Designing a nanobody against a Kitasatospora flavodoxin domain-containing protein

Target sequence: MKRQRILVAYGSKHGATAGIAEQIGRTLEEEGFDAAVHPARDVREVEGFDAVILGGSLYAGHWNRDTMRCAHRNAEALSHRPVWLFSSGPVDSSAERHEIPPVPAVAEEMERLHAKGHRTFGGSITAGTPGLVARTLVKHGKGGDFRNAEAIQSWAHQVGEELRADGKA

Starting nanobody, numbered sequentially along the chain: EVQLVESGGGLVQPGGSLRLSCTASGMTGSISLMGWYRQAPGNQRELAATINSDGDITYADSVKGRFTISRDKNTVYLQMNSLKPEDTAVYYCHLELEVGGELLLAYWGQGTQVTVSS

Here is the predicted structure of the unmutated complex.
Amino acid sequence: MKRQRILVAYGSKHGATAGIAEQIGRTLEEEGFDAAVHPARDVREVEGFDAVILGGSLYAGHWNRDTMRCAHRNAEALSHRPVWLFSSGPVDSSAERHEIPPVPAVAEEMERLHAKGHRTFGGSITAGTPGLVARTLVKHGKGGDFRNAEAIQSWAHQVGEELRADGKA
Amino acid sequence: EVQLVESGGGLVQPGGSLRLSCTASGMTGSISLMGWYRQAPGNQRELAATINSDGDITYADSVKGRFTISRDKNTVYLQMNSLKPEDTAVYYCHLELEVGGELLLAYWGQGTQVTVSS
Repeated sequence: MKRQRILVAYGSKHGATAGIAEQIGRTLEEEGFDAAVHPARDVREVEGFDAVILGGSLYAGHWNRDTMRCAHRNAEALSHRPVWLFSSGPVDSSAERHEIPPVPAVAEEMERLHAKGHRTFGGSITAGTPGLVARTLVKHGKGGDFRNAEAIQSWAHQVGEELRADGKA
Repeated sequence: EVQLVESGGGLVQPGGSLRLSCTASGMTGSISLMGWYRQAPGNQRELAATINSDGDITYADSVKGRFTISRDKNTVYLQMNSLKPEDTAVYYCHLELEVGGELLLAYWGQGTQVTVSS
């Protein structure tokens, strides 16, 4: 049985984006897709994939440079297949989190690539967590562990559902 | 404890001006981004203007040419000129900190009402 091949490409200044991309890939694999997870800087072409999920870290108001370069390098091929975008945003310190909307550069890419959707994953550190404690958690690879794994899994599941619906047509 | 102190909102007639300020204190990291997002009733919170640590400035298209953001150390200012009724919103100070070179933290002010009305 031929499984749909999905590329999950990510660009990261910080390691959290890689973790998000890997969780997306694992969720899609568990749901019957052939998922390949690669750094965006290593992606030269996308023609061998049925769909692409492209993500990047947000830093100082900018989407990751490797992610932007991958999108531009592959723009023609990406515009002719299903594409979803994601951002690894800052961790929101508030008790009531507010999703950060796509930065202008990402919104432009969504339009240019005909992206089917975008999600910003930030997560939350509990109220009152000191900056020093947060820094220590990142050092031990736990900074990304405060990101909402359920939200990432739910979004990846939703992408998979959309792909299965398209494949049946 | 990070604190954001906002000021400068209020009621103004169309064509008028307001100046918002926001001062950040209690940080344990480096400021990577400051600015304002705004939220009108029933809408999502949207970027109005931001300035990053490299001096790069981003404006929403709807405010370009009318709003000017600037920063002096831990204080960010938004000069709002030629105000229109559609600028009516709660303006939230936004701060991003980089901690330990790995973690970005986002903080929000409590919000400042700006009302542009005849």

All structures and binding outcomes here are predictions from a modeled interface, not measurements.

Design 1. The edits G101H, L105V and A106H, all in CDR3, are predicted to be harmful. In the parent sequence, G101 and L105 only graze the target, whereas A106 rests against target P90 and hydrogen bonds through its backbone to target V91 and S93. Histidine may be too bulky for so close an approach, but the variant has no reliable pose to test that idea.

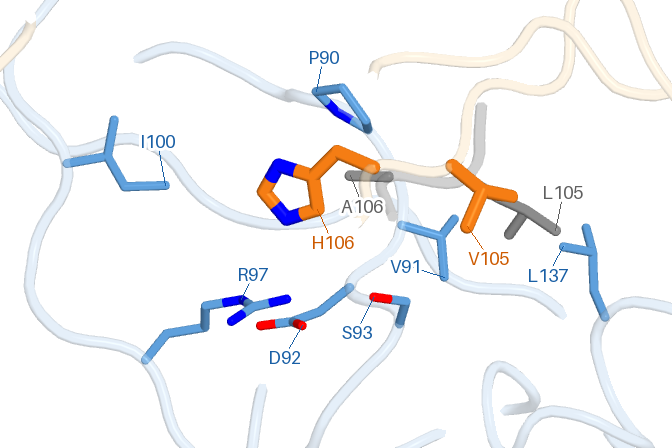
Edits A106H and L105V near target P90, V91 and S93, with old side chains gray, new ones orange and target residues blue. Throughout, dashed lines are the polar contacts of just the one model drawn; only those that persist from model to model count as bonds in the text.

Design 2. Together, L33R, G100F and L105W are predicted to be very harmful. Binder L33 in CDR1 originally brushes target A60 and G61, G100 has no steady partner, and L105 skims target P90 and V91. All the replacements are larger, so crowding is plausible, although the variant cannot be placed with confidence.

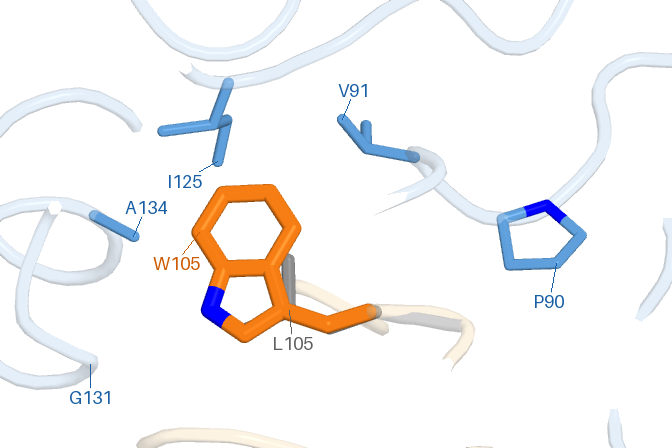
Edit L105W laid onto the earlier design's pose, near target P90, V91 and I125.

Design 3. Combining T28I and L33I in CDR1 with Y107R in CDR3 is predicted to be harmful. Binder T28 has no lasting contact to lose, and L33 has only faint ones. Y107 lies against target S93, and arginine replaces its flat ring with a flexible, charged chain. The new binding geometry is uncertain, leaving the cause open.

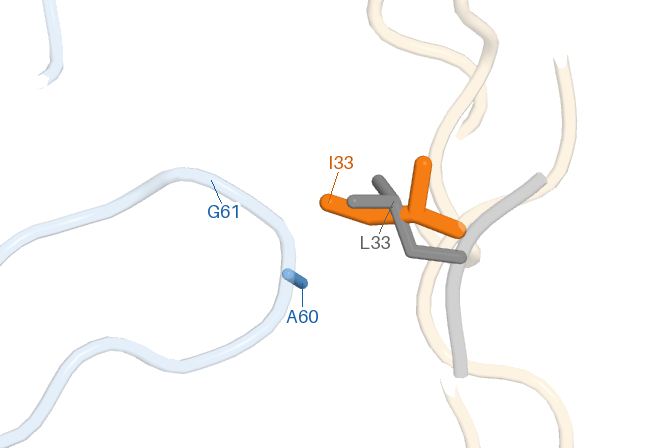
Edit L33I beside target A60 and G61.

Design 4. The pair L33Y and E102M is predicted to be harmful. Tyrosine adds bulk near target A60, while methionine removes a CDR3 carboxylate at the edge of target H14 and G15. That loop may prefer a hydrogen bond acceptor, but no dependable pose emerges to confirm it.

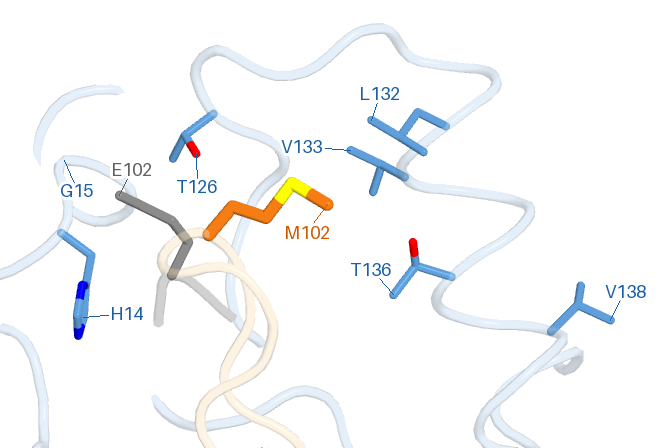
Edit E102M with target H14, G15, L132 and V133.

Design 5. With V99F, G101T and L103F, the change to CDR3 is predicted to be harmful. Binder V99 has no steady contact, G101 is just within reach of target H14, and L103 grazes target V91. These sparse contacts do not explain the result, and the variant's placement is unresolved.

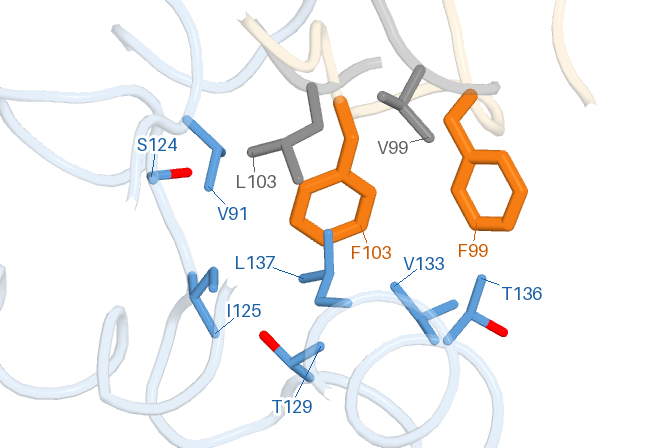
Edits L103F and V99F with target V91, I125, V133 and L137.

Design 6. The edits L33F, L104M and Y107F are predicted to be strongly harmful. Binder L104 is the best connected of the original residues, nestling against target Y59 and P90 and pairing its backbone with target V91. The edits also enlarge the side chain near target A60 and remove a hydroxyl from the ring beside target S93. Without a trustworthy pose, none can be singled out.

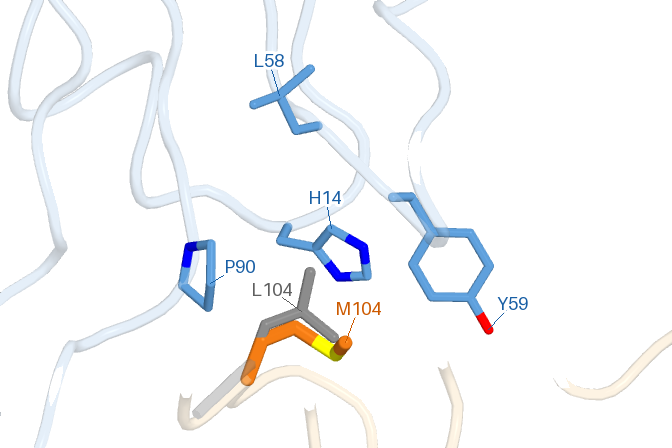
Edit L104M among target H14, L58, Y59 and P90.

Design 7. The CDR3 edits E98D, L104E and A106G are predicted to be helpful, and this design becomes the parent sequence. Binder D98, though shorter, keeps the hydrogen bond and packing with target Y59. E104 preserves leucine's contacts and adds a hydrogen bond to the backbone of target A60: its methylenes can still pack while its carboxylate accepts the bond. G106 keeps the backbone pairing with target V91 but lets go of P90 and S93. Elsewhere, binder L47 meets target P104, E102 meets target K13, and the V99 backbone bonds to target R135. The added polar contacts may contribute, but no edit is isolated.

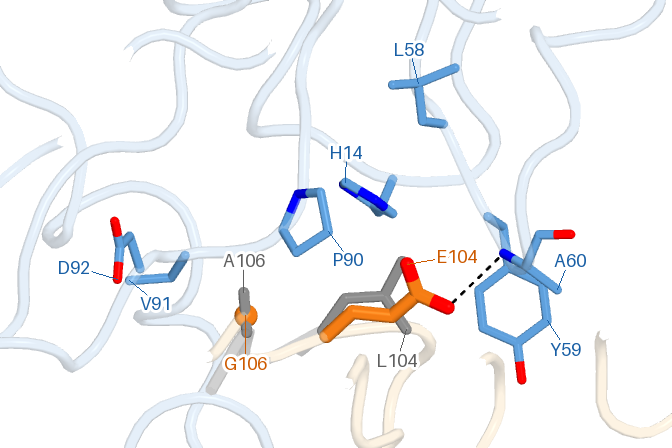
Edits L104E and A106G with target Y59, A60, P90 and V91.

Design 8. Adding G29T in CDR1 and G100N in CDR3 is predicted to be very helpful, and both are carried into the parent sequence. Binder position 29 has no steady contact before or after. N100 gains a hydrogen bond from its backbone to target H14, and the pose shifts. Binder E102 now touches and hydrogen bonds to target S12, and S32 settles against target Y59, while V99 releases target R135 and L103 leaves target A134 and V138. Replacing flexible glycines may favor a loop shape that seats E102 better, though the credit cannot be divided between the edits.

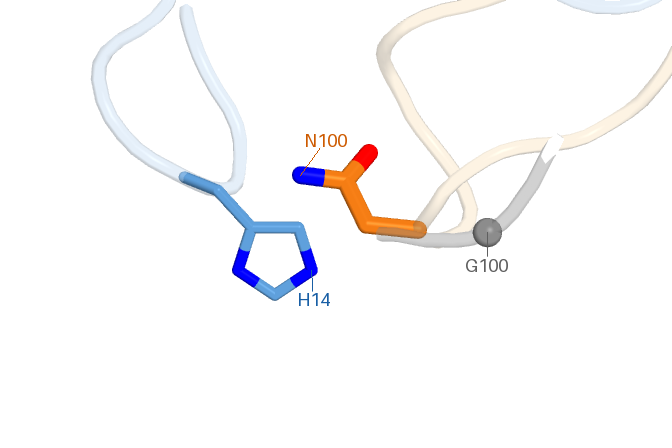
Edit G100N beside target H14.

Design 9. The set E102D, L103T and E104S is predicted to be harmless, ranking about level with the parent sequence, which is kept. Binder E102 hydrogen bonds to target S12 and S57 and to the backbone of K13, H14 and A16. Aspartate retains all but the S12 bond, suggesting that either carboxylate suits this cradle of hydroxyls and backbone amides. T103 trades target V91 for I125. S104 gives up target P90 and the A60 bond but holds Y59 and V91. New packing by binder V99 and R45 may offset such losses.

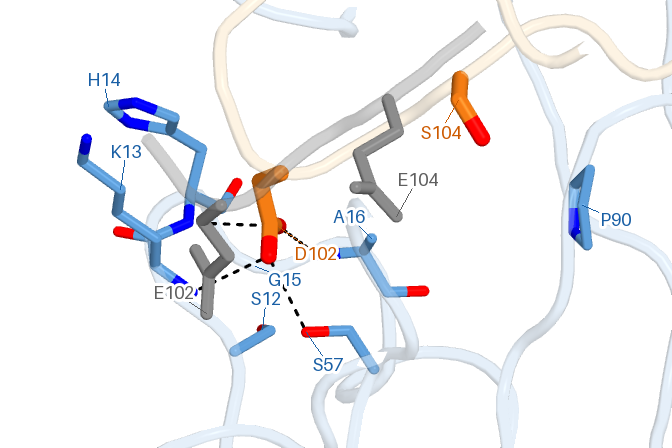
Edits E102D and E104S with target S12 to A16, S57 and P90.

Design 10. The CDR2 edits D56S and T58W, made with N100Y, are predicted to be very harmful. Binder S56 lacks aspartate's hydrogen bond to target H62, while W58 still lies against target P104. Y100 reaches target L132, V133 and T136, hydrogen bonding to the last, but the backbone bond to target H14 disappears, as does the bond from binder E102 to target S12. The new hydrophobic contacts apparently fail to repay the lost polar ones.

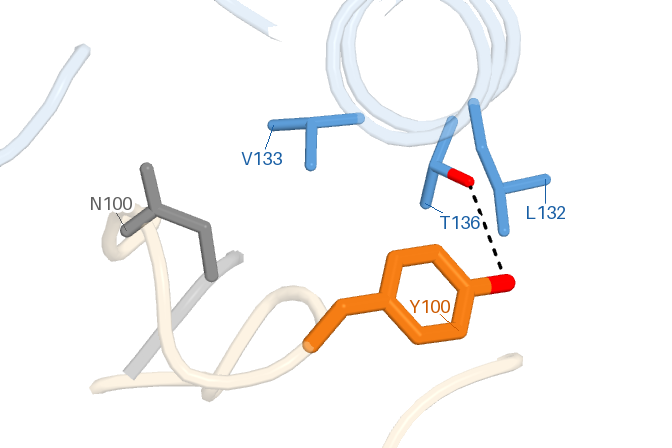
Edit N100Y with target L132, V133 and T136, the old binder laid onto the new pose.

Design 11. Taken together, T58Y, D98Y and Y107F are predicted to be severely harmful. In the parent sequence, T58 touches target P104, D98 hydrogen bonds to target Y59, and Y107 no longer has a steady partner. A large ring may fit poorly where the short carboxylate sits, but the variant's pose is too uncertain to say.

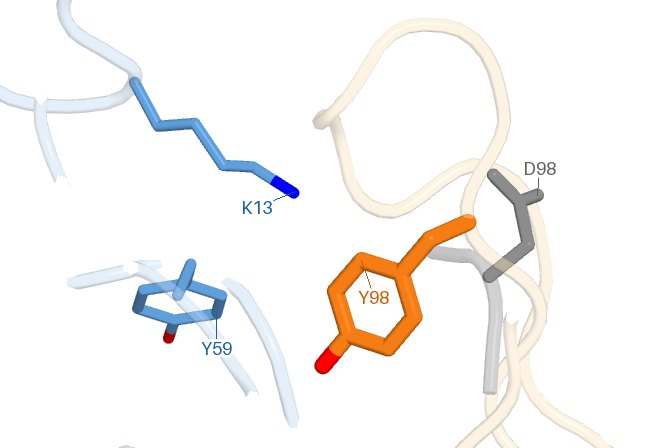
Edit D98Y near target K13 and Y59.

Design 12. The binder edits S32E, Y59W and D98P are predicted to be very harmful. The binder's own Y59, in CDR2, makes no steady contact, but S32 and D98 both lean on the target's Y59. Glutamate adds size and charge there, and proline removes a hydrogen-bonding side chain while constraining CDR3. Either might disturb the site; no credible pose is available to decide.

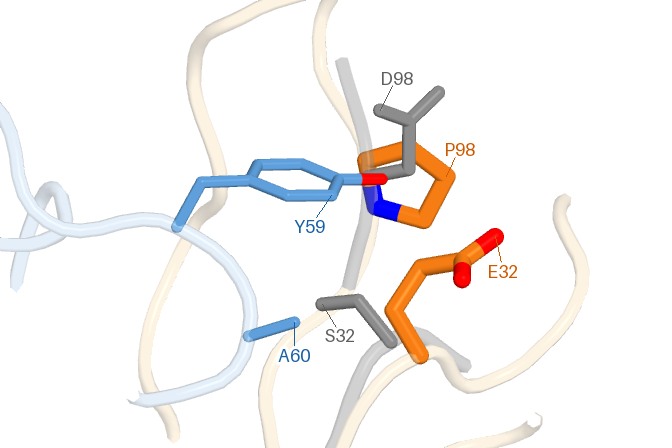
Edits S32E and D98P laid onto the earlier design's pose, near target Y59 and A60.

Design 13. Introducing L33T, E102W and L105I is predicted to be strongly harmful. Binder L33 and L105 provide nonpolar contact with target A60 and V91, respectively, and E102 fills the polar cradle. Tryptophan cannot accept hydrogen bonds as a carboxylate does, making it a reasonable suspect, although the variant finds no convincing placement.

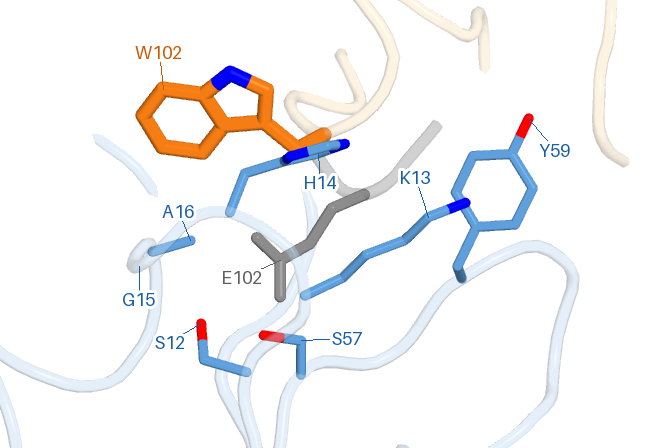
Edit E102W laid onto the earlier design's pose, with target S12 to A16, S57 and Y59.

Design 14. The pair L33V and T58N is predicted to be very harmful. Binder V33 still touches target A60, but N58 leaves target P104 and only brushes G61. Binder L47 also loses target P104, and the bonds from N100 to target H14 and from E102 to target S12 vanish. Small changes in CDR1 and CDR2 thus seem able to unsettle CDR3.

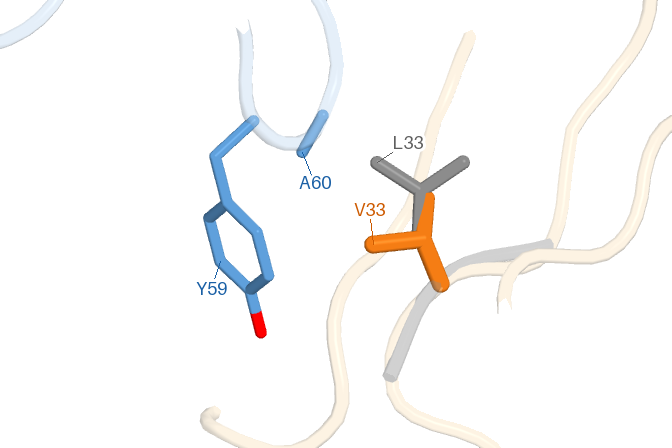
Edit L33V near target Y59 and A60, the old binder laid onto the new pose.

Design 15. The edits D98E, E104P and G106A, which restore the starting residues at 98 and 106, are predicted to be severely harmful. Binder E98 holds target Y59, and A106 regains target P90 and S93. P104 of the binder keeps glutamate's packing and backbone pairing but lacks its bond to target A60. Since design 9 tolerates losing that bond, other losses may matter more: binder S32 leaves target Y59, and the bonds to target H14 from N100 and to target S12 from E102 break.

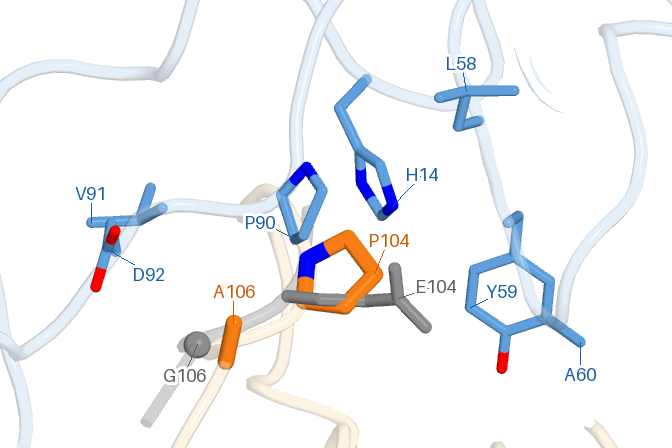
Edits E104P and G106A with target Y59, A60, P90 and V91.

Design 16. Combining N52D in CDR2 with L105I and Y107R is predicted to be very harmful. Binder N52 hydrogen bonds to target H62 and the A60 backbone, whereas D52 hardly reaches either, perhaps because aspartate lacks the amide's donor group. The bonds from binder D56 to target H62 and from N100 to target H14 also go. I105 moves from target V91 to L137. R107 gains a salt bridge with target D92, evidently not enough to compensate.

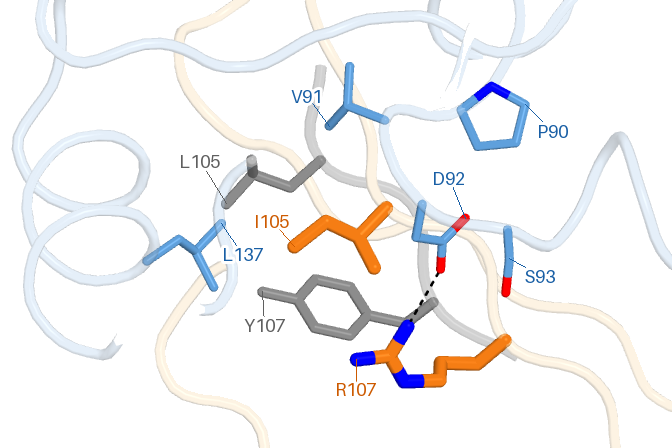
Edits L105I and Y107R with target V91, D92 and L137.

Design 17. Making E102S and Y107F is predicted to be strongly harmful. Binder S102 keeps only a contact with target K13, forfeiting glutamate's whole hydrogen bond network, and N100 loses its bond to target H14. F107 gains contact with target K142. Serine is probably too short, and it lacks the charge that aspartate preserves in design 9, though the edit is not tested alone.

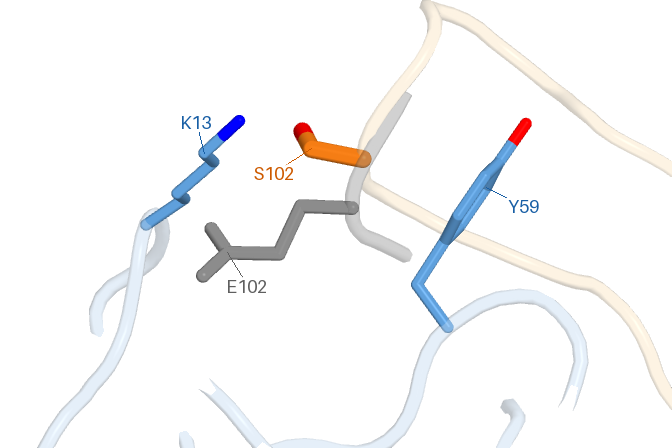
Edit E102S near target K13 and Y59, the old binder laid onto the new pose.

Design 18. The binder edits Y59I, G101W and Y107T are predicted to be very harmful. Positions 59 and 107 have no steady contact before or after, and W101, for all its size, only grazes target Y59, as glycine does. Binder N100 bonds to the backbone of target P130 instead of to H14, and E102 loses its hold on target A16. Glycine may permit a turn that tryptophan distorts.

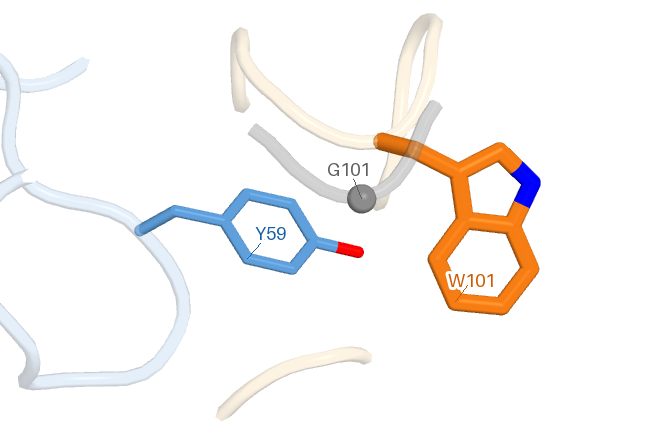
Edit G101W beside target Y59.

The best sequence overall is design 8, carrying G29T, E98D, G100N, L104E and A106G. It has a confidently modeled interface and is predicted to bind far better than the starting nanobody.

Final sequence: EVQLVESGGGLVQPGGSLRLSCTASGMTTSISLMGWYRQAPGNQRELAATINSDGDITYADSVKGRFTISRDKNTVYLQMNSLKPEDTAVYYCHLELDVNGELELGYWGQGTQVTVSS

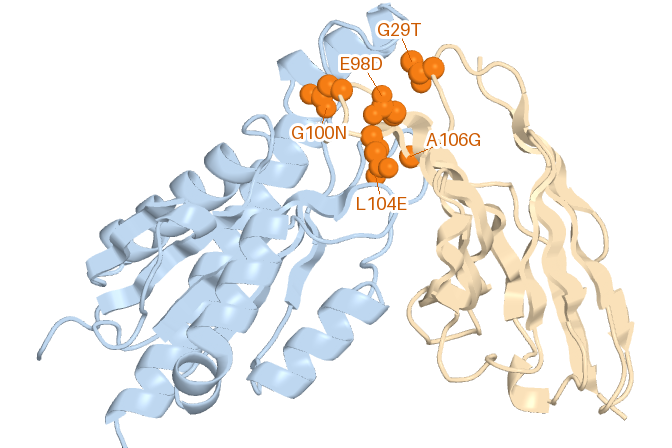
The whole final complex, with the target pale blue, the binder pale orange and side chains that differ from the start as orange spheres.

The predictions favor a carboxylate, glutamate or aspartate, at binder position 102, cradled by the target's S12 to A16 loop and S57. They favor N100 and G101 just before it, with the N100 backbone bonded to target H14. Target Y59 is best met by small polar residues, binder S32 and D98, together with position 104, where glutamate also reaches target A60 and P90 and serine appears tolerable. The backbones of binder 104 and G106 pair with target V91, with L103 and L105 supplying nonpolar contact.

Around this core, the predictions favor keeping binder L33 against target A60, the hydrogen-bonding N52 and D56 at target H62, and L47 and T58 against target P104. Binder E96, Q44 and W108 complete the interface at target P90, P101 and D92, respectively.

The predictions disfavor removing the carboxylate at 102, adding large aromatics at binder positions 98 to 103, and gaining peripheral contacts at the expense of the target's S12 to A16 loop. Because every design combines edits, these preferences are inferences rather than tests of single residues.